The binder, an antibody Fv, covered a patch of loops and a short stretch of strand on a Tumebacillus protein containing an intracellular proteinase inhibitor BsuPI domain.

Target sequence: MLIVRTDKPVYHRDEIVRIQLSWTNDSEVPQEVTFASAQRFDVAVERVGQVVWQWSAGKFFAQVLSTLVIQPGDSRVFKVEWDQRGFDHQLVPLGSYAIRAWIKGTSDRGGTKIELL

Starting Fv: VH: QVQLVQSGAEVKKPGASVKVSCKASGYTFTDHAMNWVRQAPRQGLEWMGMIFPKFGYIRYAQKFKDRVTMTRDTSTSTVYMELSSLRSEDTAVYYCARTDTKKYGFAMYYWGQGTLVTVSS VL: DIVMTQTPLSLSVTPGQPASISCRSSESVVNEDGYTLLYWYLHKPGQPPQLLIYLVSNRASGVPDRFSGSGSGTDFTLKISRVEAEDVGVYYCMQDLDSIATFGGGTKVEIK

The two are predicted to dock like this:
Amino acid sequence: MLIVRTDKPVYHRDEIVRIQLSWTNDSEVPQEVTFASAQRFDVAVERVGQVVWQWSAGKFFAQVLSTLVIQPGDSRVFKVEWDQRGFDHQLVPLGSYAIRAWIKGTSDRGGTKIELL
Amino acid sequence: QVQLVQSGAEVKKPGASVKVSCKASGYTFTDHAMNWVRQAPRQGLEWMGMIFPKFGYIRYAQKFKDRVTMTRDTSTSTVYMELSSLRSEDTAVYYCARTDTKKYGFAMYYWGQGTLVTVSS
Amino acid sequence: DIVMTQTPLSLSVTPGQPASISCRSSESVVNEDGYTLLYWYLHKPGQPPQLLIYLVSNRASGVPDRFSGSGSGTDFTLKISRVEAEDVGVYYCMQDLDSIATFGGGTKVEIK
């Protein structure tokens, strides 16, 4: 199960949006995930169905297989910051944004919504 | 086979701009960042910046951030570097170079042939 | 941006003798996955730069085994066990932590 939370539901321009992903094995058996690269997760920020920013953009990931095992009841936490800028480093328009996150190579998805004022 | 082919040599006057192109082939263009690196006669190699073609995401070296613009055209698999407010110190050979993420651990293994830009009055 | 400092600025080497080039980074170049993002390039006149060593100590394809890299923390070394005429050029260390690359100032290697 993947839960996505932000430090606030509403932000003023130029504030840092702090995003936390909590990936929990809520089953009774160990979960084993094989990743195609060093990338474990991603986060996209969307406006009107269009991606305006993605965490993995501008990052290098080694193209090696890796495996992660999460025991029942254990979690992995990932922290992401967004400065409200798009791919061109310009501030995005004010309004409503969806934040979507996923664990690479799995069906685990999560999301939340924020407002930029 | 990976190839990076750059535009031809340029002669410019001080204060002008130059735009150098780098056409990529032999790989999936959007999967790899493209760097720009220059070598001036009395200076070493200088990394100017890079572009990640999928979203057009850019990183600039602090030295060049106010004068450089990097763009790409995914339909032609081409990246561009534009340097403005040219000075004589900008006389250099300009290279595009692809970041490797598979074999060479984020190194620049594939390079273009270089483009000489001469800035003179 | 991380500063890369190379020493010496130049070397004049008798053919067949060893050469050693030092590189120091102003801060750690280790990424979140534990990779040390340190590279060595050779730039010969009239040619593009050539990758020699990646991730501190791994030789790129086609690079002779007389080239070796080592180091940890912020201190790194490139060694040429026996310098040959084809090794003439300017050697650069480079790092690219957080997708921001910086080169060292270069070390010119010449034959006596």

Residues are numbered sequentially along each chain. CDR-H2 lay against target Q54, A57, G58, F60, F87 and H89, while CDR-H3 and the VL loops met the target loop from G58 to Q63.

Nothing was measured in a lab: every structure, and the verdict on every substitution, came from a prediction model. Each design was compared with its parent, the best design up to that point.

## Design 1: VH M50→W

VH M50→W, in CDR-H2, was predicted to destabilize the complex severely. The methionine had packed against target F60, and with tryptophan the Fv could not be placed reliably. The rigid double ring may have taken space that F60 needed.

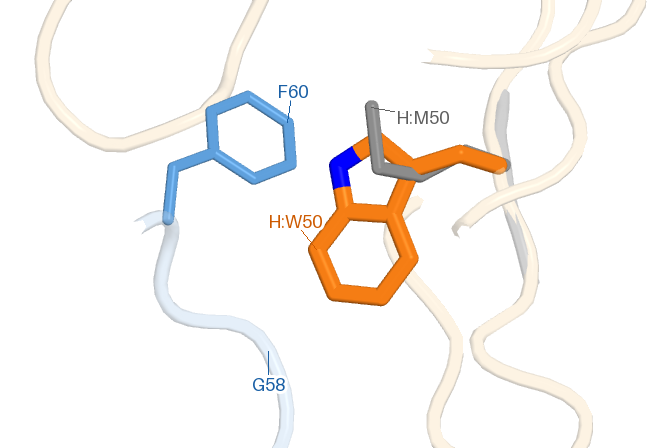
VH M50→W laid onto the parent's pose, with the old side chain gray, the new one orange, and target G58 and F60 blue. Throughout, dashed lines are the polar contacts of just the one model drawn; only those that persist from model to model count as bonds in the text.

## Design 2: VH F55→W, VH Y57→W, VL D96→T

Together, VH F55→W, VH Y57→W and VL D96→T came out far behind in the prediction. In the parent, both CDR-H2 rings rested on target F87, and VL D96 lay against target F60. Two tryptophans might have crowded each other, but the binding geometry was uncertain and no single substitution could be blamed.

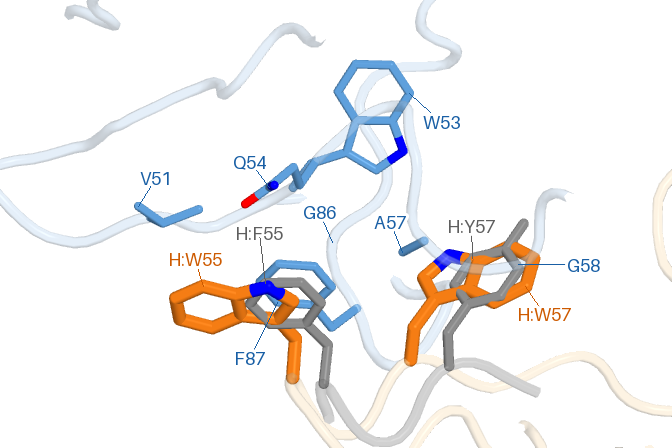
VH F55→W and Y57→W with target V51, W53, Q54, A57, G58, G86 and F87.

## Design 3: VH F55→L

VH F55→L gave a poorer predicted binder. The phenylalanine had lain against target Q54 and F87, whereas the leucine's contacts could not be assigned with confidence. Leucine is also hydrophobic, so the flat shape of the ring probably mattered.

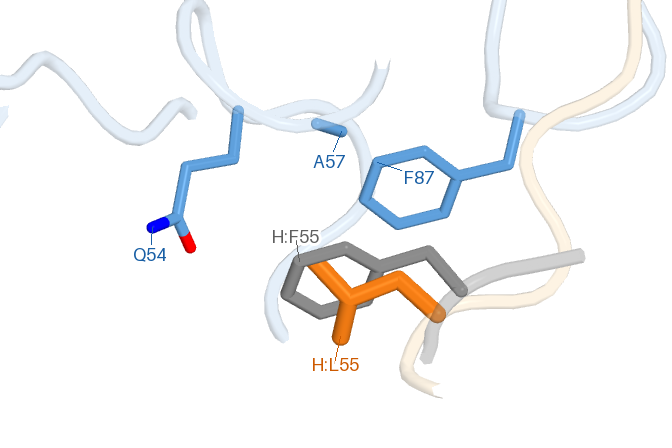
VH F55→L beside target Q54, A57 and F87.

## Design 4: VL D33→H

The calculation strongly disfavored VL D33→H, in CDR-L1. The aspartate had only grazed target A38, yet replacing its negative charge with a larger ring left no dependable model of the complex. So faint a contact did not explain the loss.

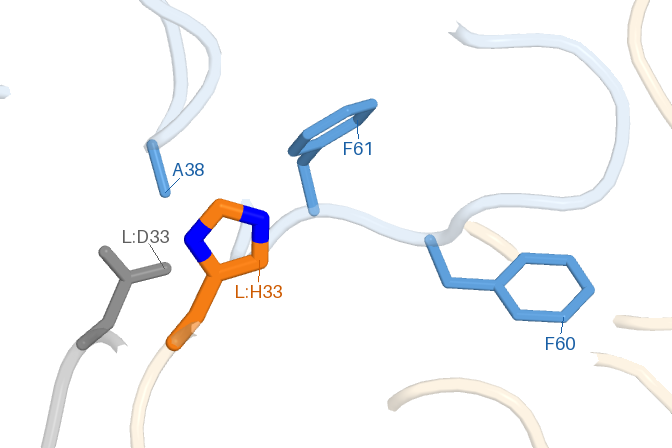
VL D33→H with target A38, F60 and F61.

## Design 5: VH F55→P

With VH F55→P, the modelled interaction got much weaker. The aromatic ring that had met target Q54 and F87 was gone, and no clear binding arrangement emerged. Proline has little reach and restricts the backbone, so it may also have distorted CDR-H2.

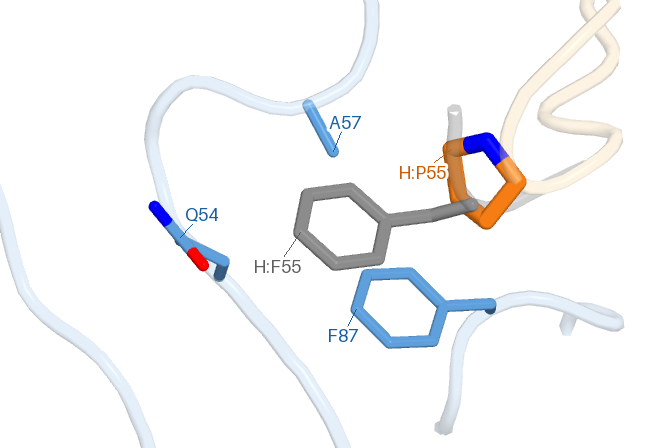
VH F55→P beside target Q54, A57 and F87.

## Design 6: VH A33→V

VH A33→V, in CDR-H1, made a far poorer predicted binder. The alanine had just brushed target F60, and the valine variant's position on the target was uncertain. There may have been too little room beside F60 for a branched side chain.

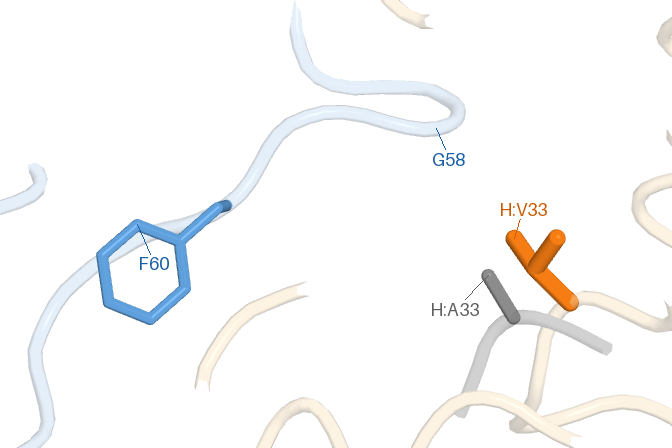
VH A33→V near target G58 and F60.

## Design 7: VL Y35→V

The prediction put VL Y35→V far behind the parent. This CDR-L1 tyrosine had covered target A62. The variant gave no trustworthy geometry, but valine was plausibly too short to reach so small a partner.

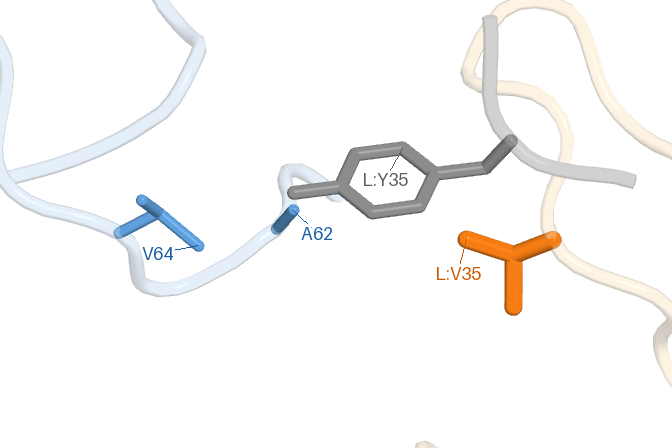
VL Y35→V with target A62 and V64.

## Design 8: VH F55→M

VH F55→M was disfavored by the calculation. Methionine kept the contact with target F87 but lost Q54. Nearby, VH F52 gained packing against target A57, while VH I58 met target D88 and formed a backbone-to-backbone hydrogen bond with F87. These additions apparently did not make up for trading a rigid ring for a flexible chain.

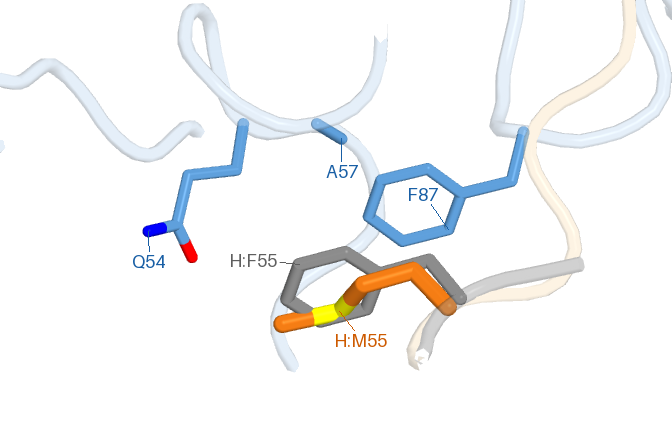
VH F55→M beside target Q54, A57 and F87.

## Design 9: VH T101→S

VH T101→S, in CDR-H3, was predicted to destabilize the complex greatly. The threonine's backbone had hydrogen-bonded to that of target Q63, and the variant could not be positioned with confidence. Serine offers the same backbone groups, so that bond alone did not explain the result.

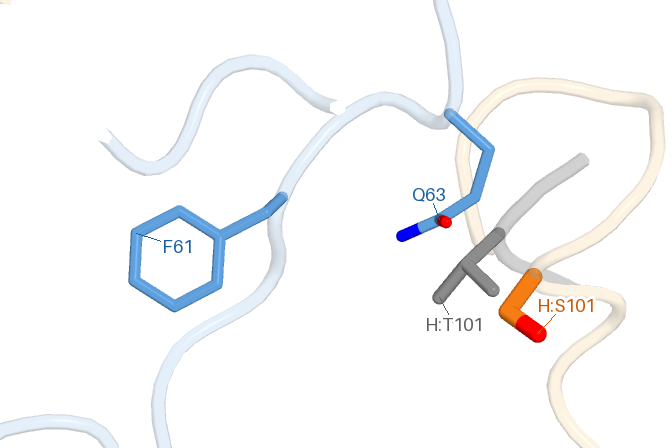
VH T101→S laid onto the parent's pose, with target F61 and Q63.

## Design 10: VL D96→V

VL D96→V, in CDR-L3, came out ahead in the prediction and was carried forward. Aspartate had packed against target F60, whereas valine only skimmed it. The gain therefore probably came from removing a charge beside a nonpolar ring, since shielding a carboxylate from water is costly.

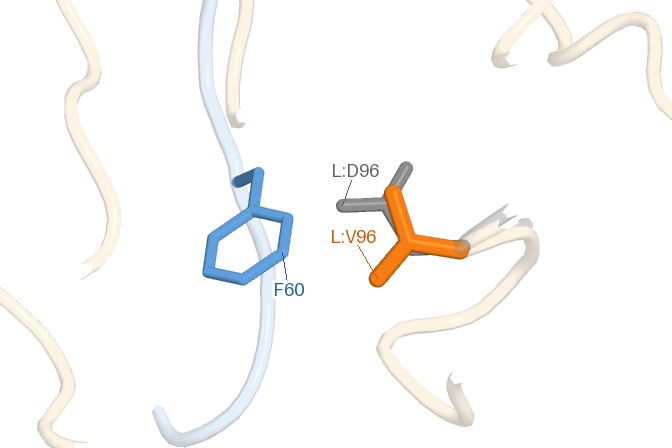
VL D96→V next to target F60.

## Design 11: VH F106→W

In the new parent, VH F106→W made the modelled interaction much weaker. This CDR-H3 phenylalanine had fitted against target F60, F61 and A62 at once. No reliable arrangement was found with tryptophan, which was perhaps too large to follow that stretch of loop.

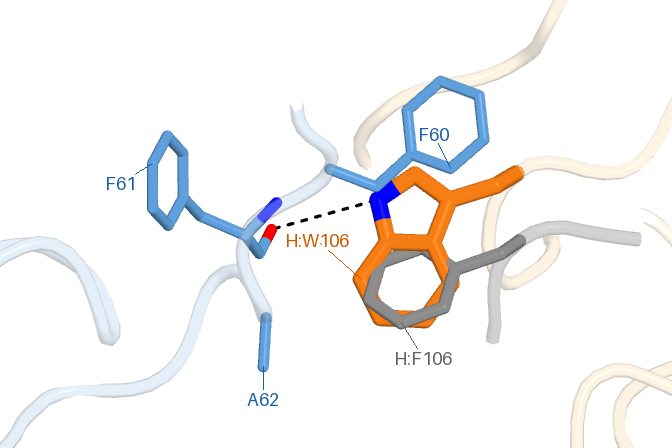
VH F106→W with target F60, F61 and A62.

## Design 12: VH M50→F, VH T99→W, VL Y35→W

The combination of VH M50→F, VH T99→W and VL Y35→W was heavily disfavored by the calculation. Both VH residues had touched target F60, and VL Y35 had covered target A62; the new contacts were uncertain. All three side chains grew, suggesting crowding, though their effects could not be separated.

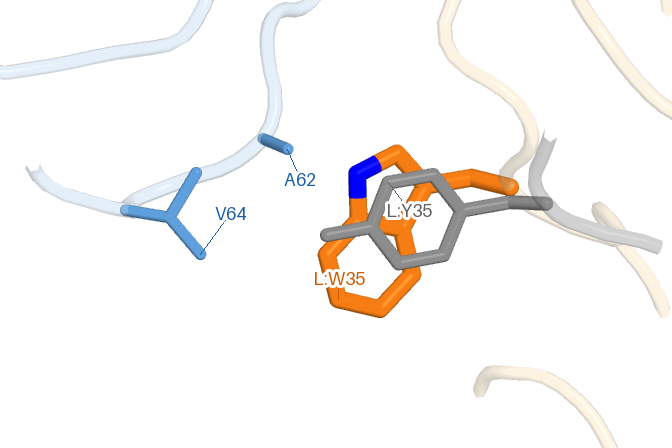
VL Y35→W with target A62 and V64.

## Design 13: VH F55→S, R59→Y, T101→V

VH F55→S, R59→Y and T101→V together produced a much poorer predicted binder. Serine gave up target Q54 and F87 and hydrogen-bonded to the backbone of A57. Tyrosine bonded to the backbone of target G58, and valine's backbone to that of Q63, both places where the parent residues had made only glancing contact.

VH F52 also gained target K59, while VL S99 lost its packing on target F60. The lost aromatic packing may have outweighed the new hydrogen bonds, but none of these substitutions was tested alone.

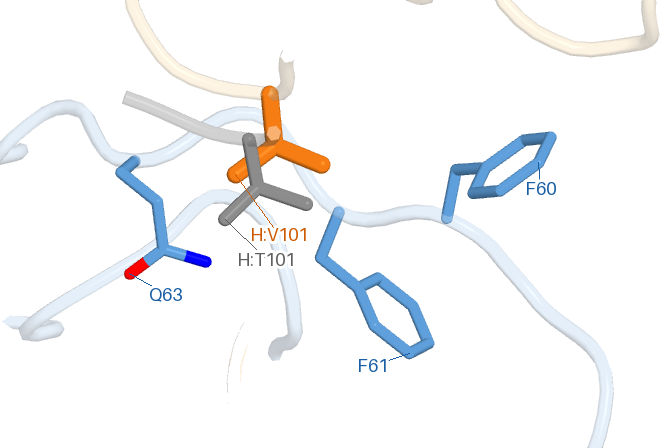
VH T101→V with target F60, F61 and Q63.

## Design 14: VH Y57→Q

A large destabilization of the complex was predicted for VH Y57→Q. Tyrosine had spanned target A57, G58, F87 and H89, and glutamine retained only A57. VH R59 gained a hydrogen bond to the target G58 backbone, but VH I58 lost its bond to target H89 and VL S99 came off target F60. The ring seemed to be needed to bridge the two target loops.

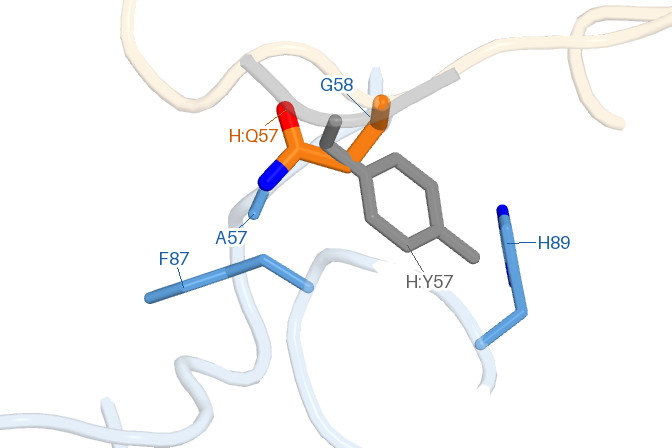
VH Y57→Q among target A57, G58, F87 and H89.

## Design 15: VH I58→T

The calculation favored VH I58→T, in CDR-H2, and this design became the parent. Threonine kept the hydrogen bond from its backbone to target H89 and added one through its side chain, plausibly suiting the polar histidine better than isoleucine had. Meanwhile, VH F52 gained packing on target A57, and VL S99 lost it on target F60.

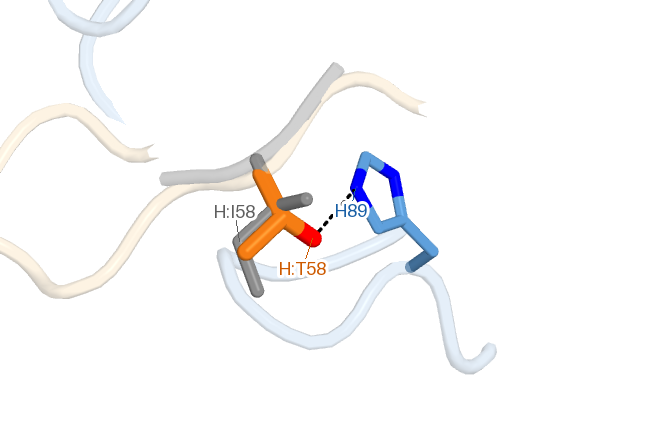
VH I58→T beside target H89.

## Design 16: VH T58→A, VL N58→K, VL V96→L

With VH T58→A, VL N58→K and VL V96→L, the modelled interaction got stronger, and all three were kept. Alanine lost the side-chain hydrogen bond to target H89 but preserved the backbone one. VL position 58, in CDR-L2, had no consistent target contact before or after. The longer leucine packed against target F60, which valine had only skimmed.

VH T101 also settled against target F60, and VH F52 left target A57. Fuller nonpolar enclosure of F60 was a plausible cause, although no substitution could be credited individually.

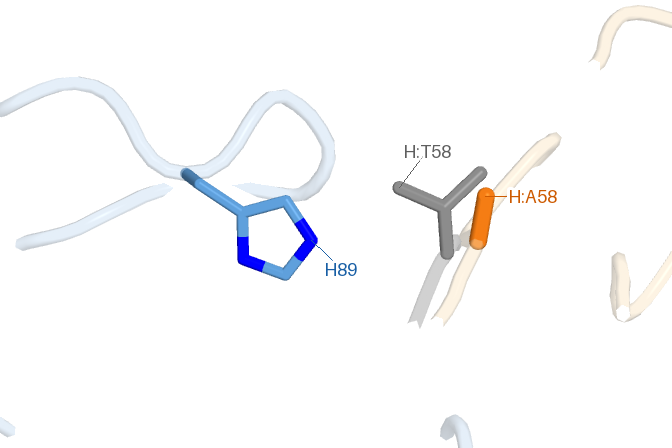
VH T58→A beside target H89.

## What the predictions favored

Design 16 was the best overall, a far better predicted binder than the starting Fv. Its net substitutions were VH I58→A, VL N58→K and VL D96→L.

Final Fv: VH: QVQLVQSGAEVKKPGASVKVSCKASGYTFTDHAMNWVRQAPRQGLEWMGMIFPKFGYARYAQKFKDRVTMTRDTSTSTVYMELSSLRSEDTAVYYCARTDTKKYGFAMYYWGQGTLVTVSS VL: DIVMTQTPLSLSVTPGQPASISCRSSESVVNEDGYTLLYWYLHKPGQPPQLLIYLVSKRASGVPDRFSGSGSGTDFTLKISRVEAEDVGVYYCMQLLDSIATFGGGTKVEIK

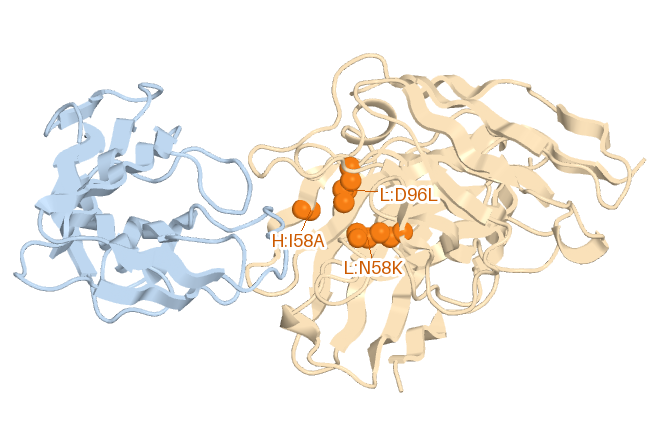
The final complex, with the target pale blue, the Fv pale orange, and side chains that differ from the start as orange spheres.

The predictions favored a close, uncharged pocket around target F60, lined by VH A33, M50, F52, T99, T101 and F106 and by VL L96. An aliphatic side chain was preferred to aspartate at VL 96, while VH 33, 50 and 106 did best with their original alanine, methionine and phenylalanine.

Around that pocket, they favored aromatic rings: VH F55 on target Q54 and F87, VH Y57 between the two target loops, and VL Y35 over target A62. VL S99 supplied a hydrogen bond to the target G58 backbone. VH 58 held target H89 through its backbone and accepted the smaller threonine or alanine.

The calculation disfavored enlarging the VH side of the pocket or replacing those outer rings with nonaromatic side chains. It also penalized VL D33→H and VH T101→S, so neither a faint contact nor a conservative substitution was a guarantee of tolerance.